The starting design was a 90-residue minibinder that sat against an inositol monophosphatase family protein from Actinomyces. Its second and fourth helices lay across a largely nonpolar patch of target strands and reached the acidic residues alongside.

Target sequence: MSAGGGSVTPEPSDGPTSSACLEELLACGVAAVRQAAAFALNPGEELRVEAKAHRNDLVTQVDRGVEERIAGHLEATGVPIHGEEAHRVEDFETYRGRAWVLDPIDGTLNYVATHRDWAISLALVDDGAPTVAVLADPVADRLYTAIRGRGAWVQP

Starting binder: QNLQKILVRAFREAFRRNKGGGSSRAEFFSRVFRAASASDDGDHINFKELKKEVLKEIEEIPEDDEELKKEAEKSLRTLFIFLQVFLSRR

Here is the predicted structure of the unmutated complex.
């Protein structure tokens, strides 16, 4: 028998309805997307060598690397991630709760062919209702963000 | 002024560019951002009809272009989530 305290300390963050919570989650999403964007812009010498041989293999590995980086960053939020590679929310169509929805590289054909006009897309969904959006266009150095009911912004 | 028409056209151009040119996704993102920033009527978008129109545009992608079709279908969920947040305000 472990000796435990009598009551659970209330969490200071309340949950999905707080505007402050959405701003904190947006900040986490922005940080996650920015560091993943840096990887996608410059995925490293080993991956560039593979791209010369097999271009589709590069985009698959970049997708995985972006997803893993964002998932790792967002792990501290305690909110599960519904991505495209290794991270899935079971029965997502009927899922009740919060989830991040991630498209690691939107525009993979452009990523391979022109190296521009692709994006990283991250959103927060709460009981099926989208509440936070982060869209990065890393080549243009643009970040589009929004919070439901609060507005939409663009950043350099 | 017809926001749904603008969004459908931007969506079409984003997915038709693949092999012979066309509008870039940067122009699509710019149009979505301008719509979200300028519109007080975001809640008046009929997202059910918009999704139906966008699905028709995806069906126009040749079946033998499996990579573009897969990419377009993959992007549909994410882009509609962005539209719902970007166009939804109070």
């Amino acid at each position: 028998m472990s000796a435990g305290g009598g009551s659970v300390t209330p969490e200071p963050s309340d949950g999905p309805t707080s505007s402050a919570c959405l701003e904190e989650l947006l900040a986490c999403g922005v940080a996650a997307v920015r560091q993943a964007a840096a990887f996608a812009l410059n995925p490293g010498e080993e991956l560039r060598v593979e791209a010369k041989a097999h271009r589709n293999d590069l985009v698959t590995q970049v997708d995985r690397g972006v997803e893993e980086r964002i998932a790792g960053h967002l792990e501290a939020t305690g909110v599960p991630i519904h991505g495209e590679e290794a991270h899935r929310v079971e029965d997502f169509e009927t899922y009740r709760g919060r989830a991040w929805v991630l498209d690691p590289i939107d525009g993979t054909l452009n990523y391979v062919a022109t190296h521009r006009d692709w994006a990283i897309s991250l959103a927060l969904v709460d009981d099926g209702a989208p509440t936070v959006a982060v869209l990065a266009d890393p080549v243009a150095d643009r970040l589009y963000t929004a919070i439901r009911g609060r507005g939409a912004w663009v950043q350099p | 002024q017809n926001l749904q028409k603008i969004l459908v056209r931007a969506f079409r151009e984003a997915f038709r560019r693949n092999k012979g040119g066309g509008s870039s996704r940067a122009e699509f993102f710019s149009r979505v951002f301008r719509a979200a920033s300028a519109s007080d009527d975001g809640d008046h978008i009929n997202f059910k009809e918009l999704k139906k129109e966008v699905l028709k545009e995806i069906e126009e992608i040749p079946e033998d272009d499996e990579e573009l079709k897969k990419e377009a279908e993959k992007s549909l969920r994410t882009l509609f989530i962005f539209l719902q947040v970007f166009l939804s305000r109070r």

All structures and binding outcomes here were computed, and none was measured. Each step made substitutions in the parent sequence, meaning the best design up to that point.

## Step 1: Arg17Glu/Leu79Val

Following Arg17Glu/Leu79Val, predicted affinity was maintained, and the parent stayed as it was. Binder loop position 17 had no lasting target contact with either charge, and shortening Leu79 removed only a glancing touch on the target's Asp106.

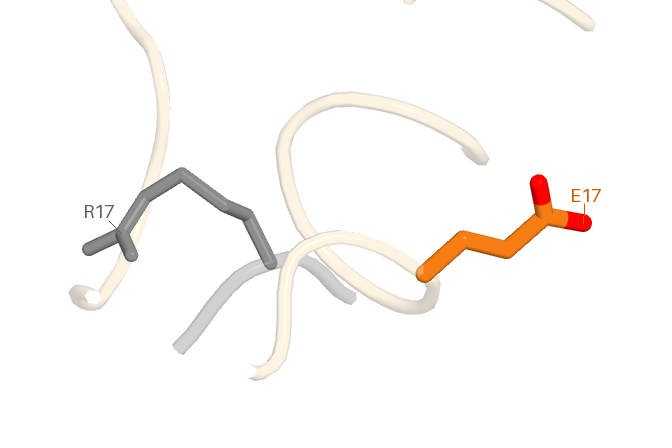
Arg17Glu, with the old side chain gray and the new one orange; target residues, blue in other close-ups, are too distant to appear. Dashes in these pictures mark polar contacts in a single prediction; the text counts only contacts that most of the models share.

## Step 2: Glu67His/Arg77Trp/Gln84Trp

The Glu67His/Arg77Trp/Gln84Trp variant was expected to bind far more weakly than the parent. The binder's Glu67 had rested on target Leu109 and its Gln84 on target Pro130, while its Arg77 hardly reached the surface. The variant could not be placed reliably, leaving the cause open.

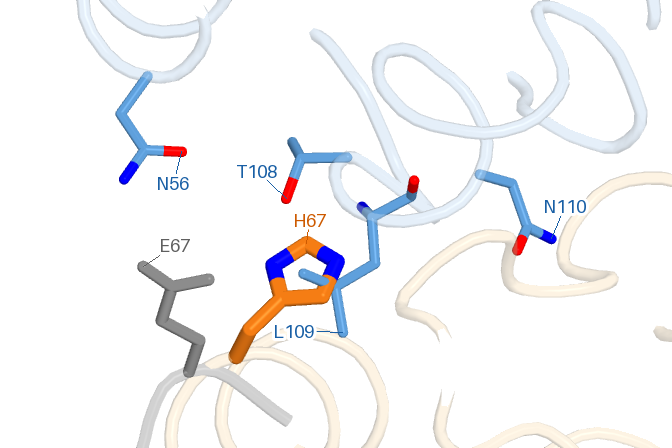
Glu67His beside target Asn56, Thr108, Leu109 and Asn110.

## Step 3: Glu71His/Thr78Leu

The short version for Glu71His/Thr78Leu: binding was predicted to worsen. The binder's Glu71 had hydrogen-bonded to the target backbone at Gly107 and Thr108, and its Thr78 had leaned on target Asp103. No dependable pose emerged, though histidine may have been a poor stand-in for a carboxylate, or leucine a poor neighbor for aspartate.

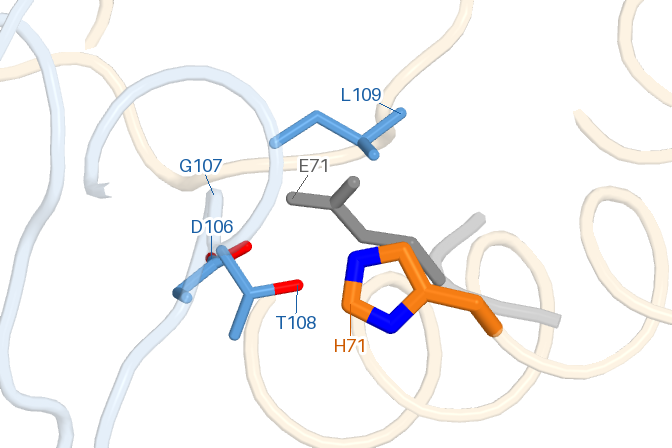
Glu71His with target Asp106, Gly107, Thr108 and Leu109.

## Step 4: Ser30Leu/Phe33Met

The binder with Ser30Leu/Phe33Met underperformed the parent in predicted binding. Its Phe33 had nestled against target Tyr144, Trp153 and Val154, while its Ser30 just grazed that tyrosine. Losing a ring among aromatic neighbors was a plausible cost, but the variant's placement was too uncertain to tell.

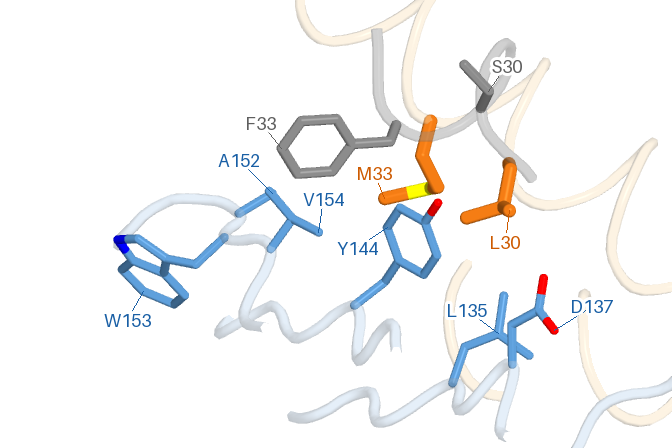
Ser30Leu/Phe33Met near target Tyr144, Trp153 and Val154.

## Step 5: Glu71Arg/Ile81Arg

After Glu71Arg/Ile81Arg, the modelled binder held the target more loosely than the parent did. Binder Arg71 removed a like-charge pairing with target Asp106, but traded glutamate's backbone hydrogen bonds for bonding to target Asn110. Binder Arg81 brought a charge among the target's nonpolar Val101, Ala123 and Pro130. Either change could have hurt.

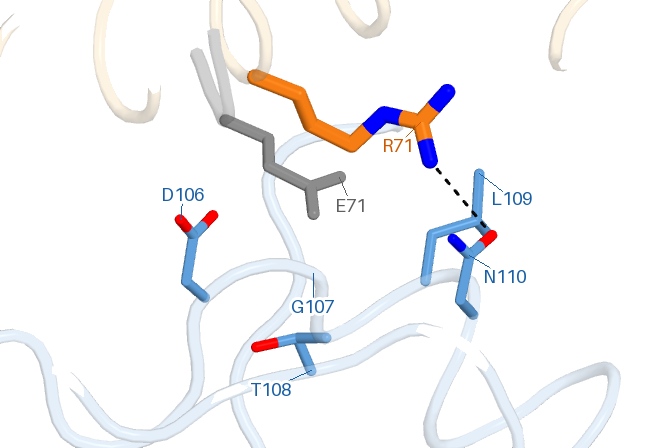
Glu71Arg alongside the target stretch from Asp106 to Asn110.

## Step 6: Ser23Pro/Phe86Met

The Ser23Pro/Phe86Met variant was computed to bind more tightly and became the parent sequence. Binder Phe86 had covered target Ala133, Tyr144, Thr145 and Ala146. Its replacement lay against target Ala152, and binder Phe82 took over the stretch from Tyr144 to Ala146, suggesting that flexible methionine made room. Binder Pro23 had no stable contact, but may have stiffened its loop.

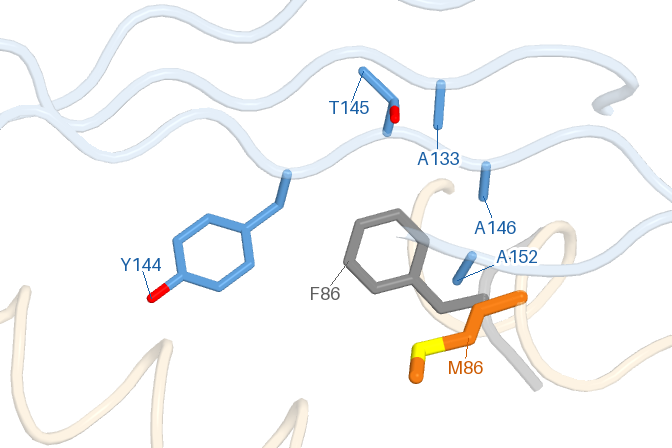
Phe86Met among target Ala133, Tyr144, Thr145, Ala146 and Ala152.

## Step 7: Phe29Leu/Glu71Val/Arg77Glu

With Phe29Leu/Glu71Val/Arg77Glu, predicted affinity decreased relative to the new parent. Binder Leu29 no longer reached target Ala119, and binder Glu77 found no partner. Binder Val71 met target Asp57, but its side chain could not hydrogen-bond to the target backbone as glutamate had. The salt bridge from binder Lys74 to target Asp103 also disappeared.

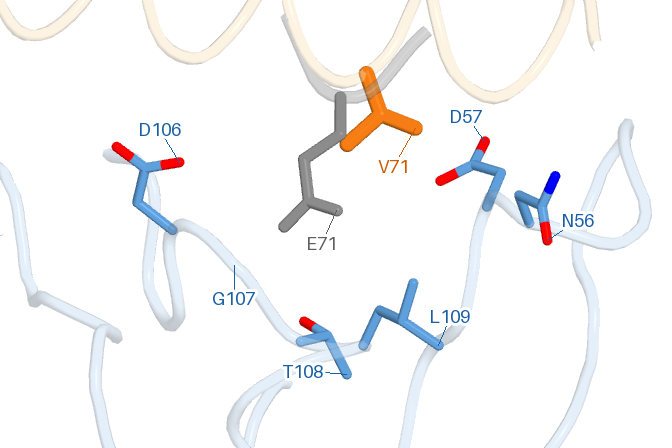
Glu71Val with target Asp57, Asp106, Gly107 and Thr108.

## Step 8: Ile81Leu/Gln84Arg

The Ile81Leu/Gln84Arg variant was expected to show stronger binding than the parent, and both substitutions were carried forward. In the parent, Ile81 touched only target Pro130; leucine also reached target Val101, Ala123 and Val125, perhaps because its branching suited that nonpolar surface. Binder Arg84 kept glutamine's contact with target Pro130, and its contribution could not be separated.

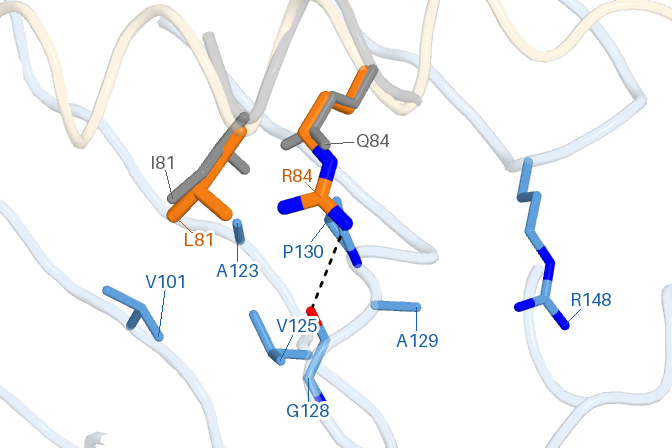
Ile81Leu/Gln84Arg near target Val101, Ala123, Val125 and Pro130.

## Step 9: Phe33Ile/Phe82Ala/Arg84Tyr

For Phe33Ile/Phe82Ala/Arg84Tyr, the prediction in brief was much worse binding. Both binder phenylalanines had pressed on target Tyr144, with Phe82 also covering target Ala133, Leu135, Thr145 and Ala146. Binder Arg84 had rested on target Pro130. No trustworthy pose resulted, but removing both rings probably stripped away much of the hydrophobic interface.

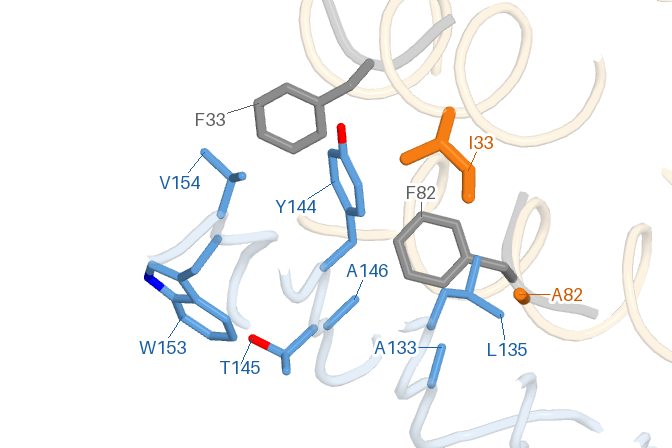
Phe82Ala and Phe33Ile with target Ala133, Leu135, Tyr144 and Trp153.

## Step 10: Glu67Leu/Phe82Leu

The binder carrying Glu67Leu/Phe82Leu fell short of the parent in computed binding. Its Leu67 kept target Leu109 and added Asn56 and Leu58. Its Leu82, however, left the target's Tyr144 strand for Ser121 and Ala123. Losing the ring's broad face may have outweighed the new contacts.

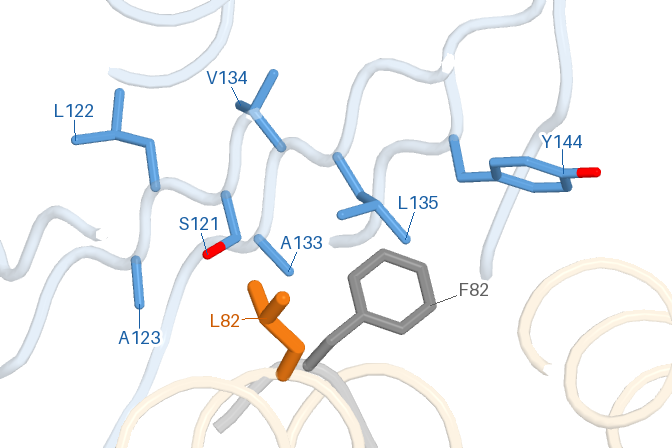
Phe82Leu amid target Ser121, Ala123, Ala133, Leu135 and Tyr144.

## Step 11: Ser24Gly/Arg25Leu/Ser75Thr

After Ser24Gly/Arg25Leu/Ser75Thr, the binder was predicted to hold on more tightly, and it became the parent. Its Leu25 gave up arginine's salt bridge to target Asp106, yet still lay against that residue and gained a backbone hydrogen bond to target Asp117. Binder Gly24 lost serine's bond to that same Asp117, while binder Thr75 preserved the hydroxyl bond to target Asp106. The salt bridge appeared dispensable here, though the contacts did not clearly explain the gain.

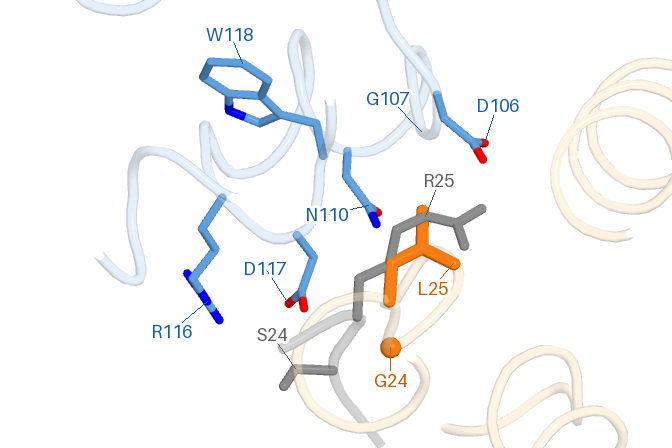
Arg25Leu and Ser24Gly beside target Asp106, Asp117 and Trp118.

## Step 12: Leu68Phe/Leu81Phe

The Leu68Phe/Leu81Phe variant was computed to bind far less tightly than the parent. Binder position 68 only brushed target Leu109 either way. Binder Phe81 added target Val101 and Val125, but binder Phe29 lost target Ala119 and binder Thr78 lost target Leu135. Extra bulk may have shifted the helices, although these changes hardly accounted for so large a drop.

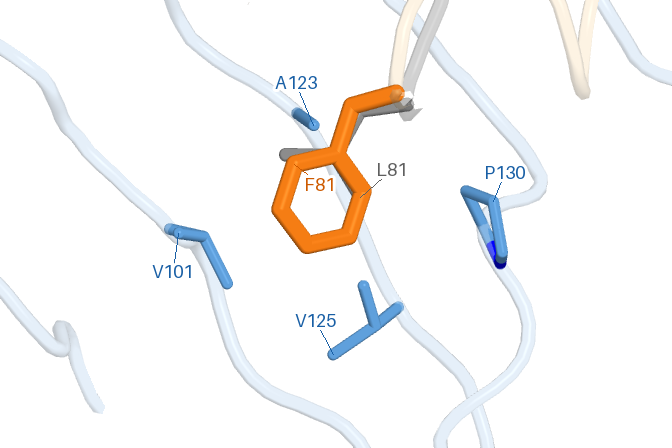
Leu81Phe against target Val101, Ala123, Val125 and Pro130.

## Step 13: Ser30Leu/Glu67Arg

Following Ser30Leu/Glu67Arg, modelled affinity fell below the parent's. Binder Leu30 gained contacts with target Arg142 and Tyr144, and binder Arg67 stayed on target Leu109. Meanwhile, the binder's Glu71 lost part of its hold on target Gly107 and Thr108, and its Leu25 left target Asp106, which might explain the decline.

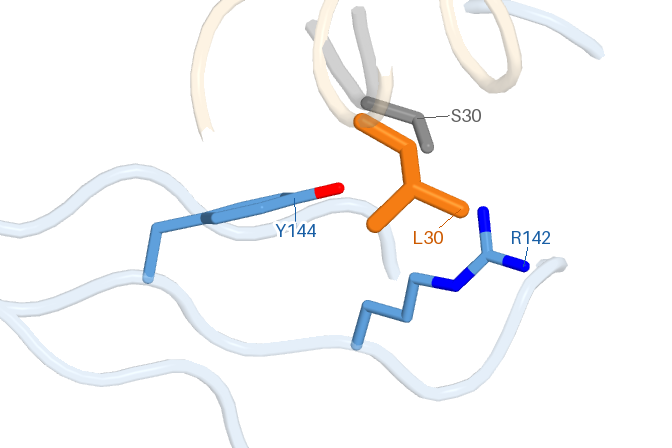
Ser30Leu next to target Arg142 and Tyr144.

## Step 14: Lys74Ala/Arg77Thr

The Lys74Ala/Arg77Thr variant was expected to bind on par with the parent, which was retained. Salt bridges from binder Lys74 to target Asp103 and from binder Arg77 to target Glu84 both vanished. Such pairs may have contributed little, since charged groups give up favorable interactions with water to form them.

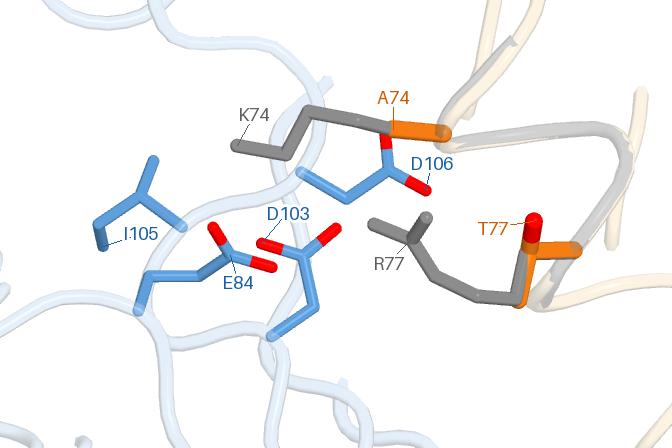
Lys74Ala/Arg77Thr with target Glu84, Asp103, Ile105 and Asp106.

## Step 15: Phe15Val/Leu68Ile/Phe82Leu

The upshot for Phe15Val/Leu68Ile/Phe82Leu: far worse predicted binding. Binder Leu82 again lost the target's Tyr144 strand, and binder Leu25 and Phe29 came away from target Asp117 and Ala119. Binder Ile68 still only skimmed target Leu109. Binder position 15 lay outside the interface, but shrinking it could have unsettled the fold.

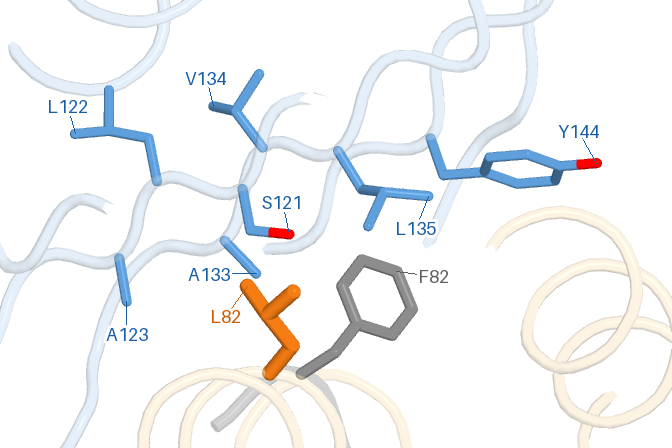
Phe82Leu near target Ala123, Ala133, Leu135 and Tyr144.

## Step 16: Ala26Met/Phe29Tyr/Glu66Arg

The binder with Ala26Met/Phe29Tyr/Glu66Arg roughly matched the parent in predicted binding and was not adopted. Its Met26 added packing against target Asp117, Ala119 and Asp137. Its Tyr29 hydrogen-bonded to target Asp106 but lost Ala119 and Tyr144, and its Arg66 stayed clear of the target. Gains and losses may have cancelled.

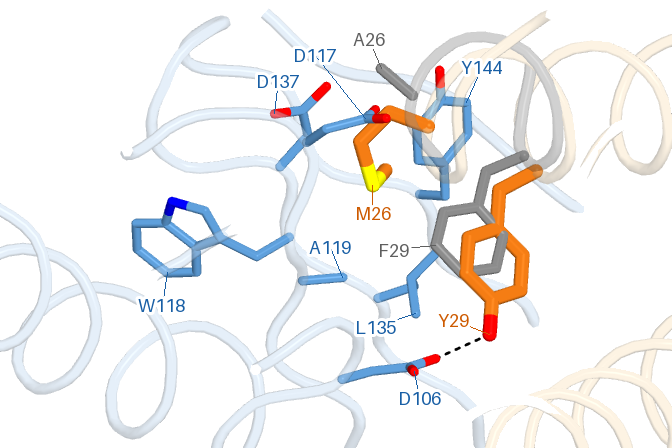
Ala26Met/Phe29Tyr among target Asp106, Asp117, Ala119, Leu135 and Asp137.

## What the predictions favor

The best design came from step 11 and was predicted to bind far better than the start. It carried Ser23Pro/Ser24Gly/Arg25Leu/Ser75Thr/Ile81Leu/Gln84Arg/Phe86Met.

Final binder: QNLQKILVRAFREAFRRNKGGGPGLAEFFSRVFRAASASDDGDHINFKELKKEVLKEIEEIPEDDEELKKEAEKTLRTLFLFLRVMLSRR

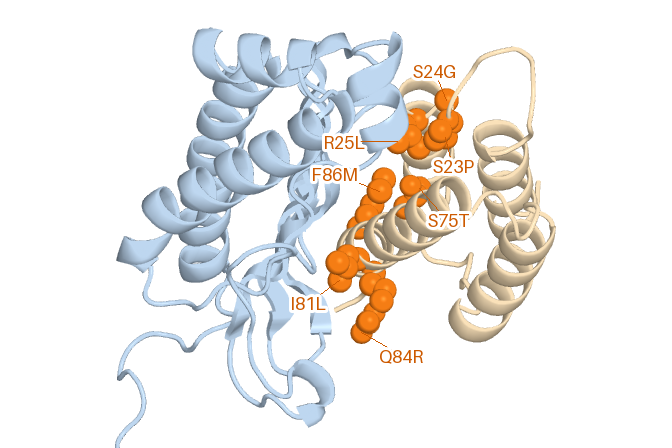
The final complex, with the target pale blue, the binder pale orange and side chains that differ from the start as orange spheres.

Because substitutions always came in groups, preferences at single positions are inferences. On the target's strands, the predictions favor well-fitted nonpolar binder side chains: phenylalanines at 33 and 82 around target Tyr144, a ring at 29, leucine at 81, valine at 85 and flexible methionine at 86.

At the polar edge, they favor binder Glu71 accepting hydrogen bonds from the target backbone, despite the nearby negative charge, and a hydroxyl at binder position 75 for target Asp106. The binder's Pro23, Gly24, Leu25 and Arg84 all accompanied gains, while its salt bridges from 25, 74 and 77 appeared optional.

The binder changes they disfavor are replacing Glu71, removing the ring at 33 or 82, and putting arginine or phenylalanine at 81. Variants that replaced Glu67 or put leucine at 30 also consistently fared worse, even when the new side chain touched more of the target.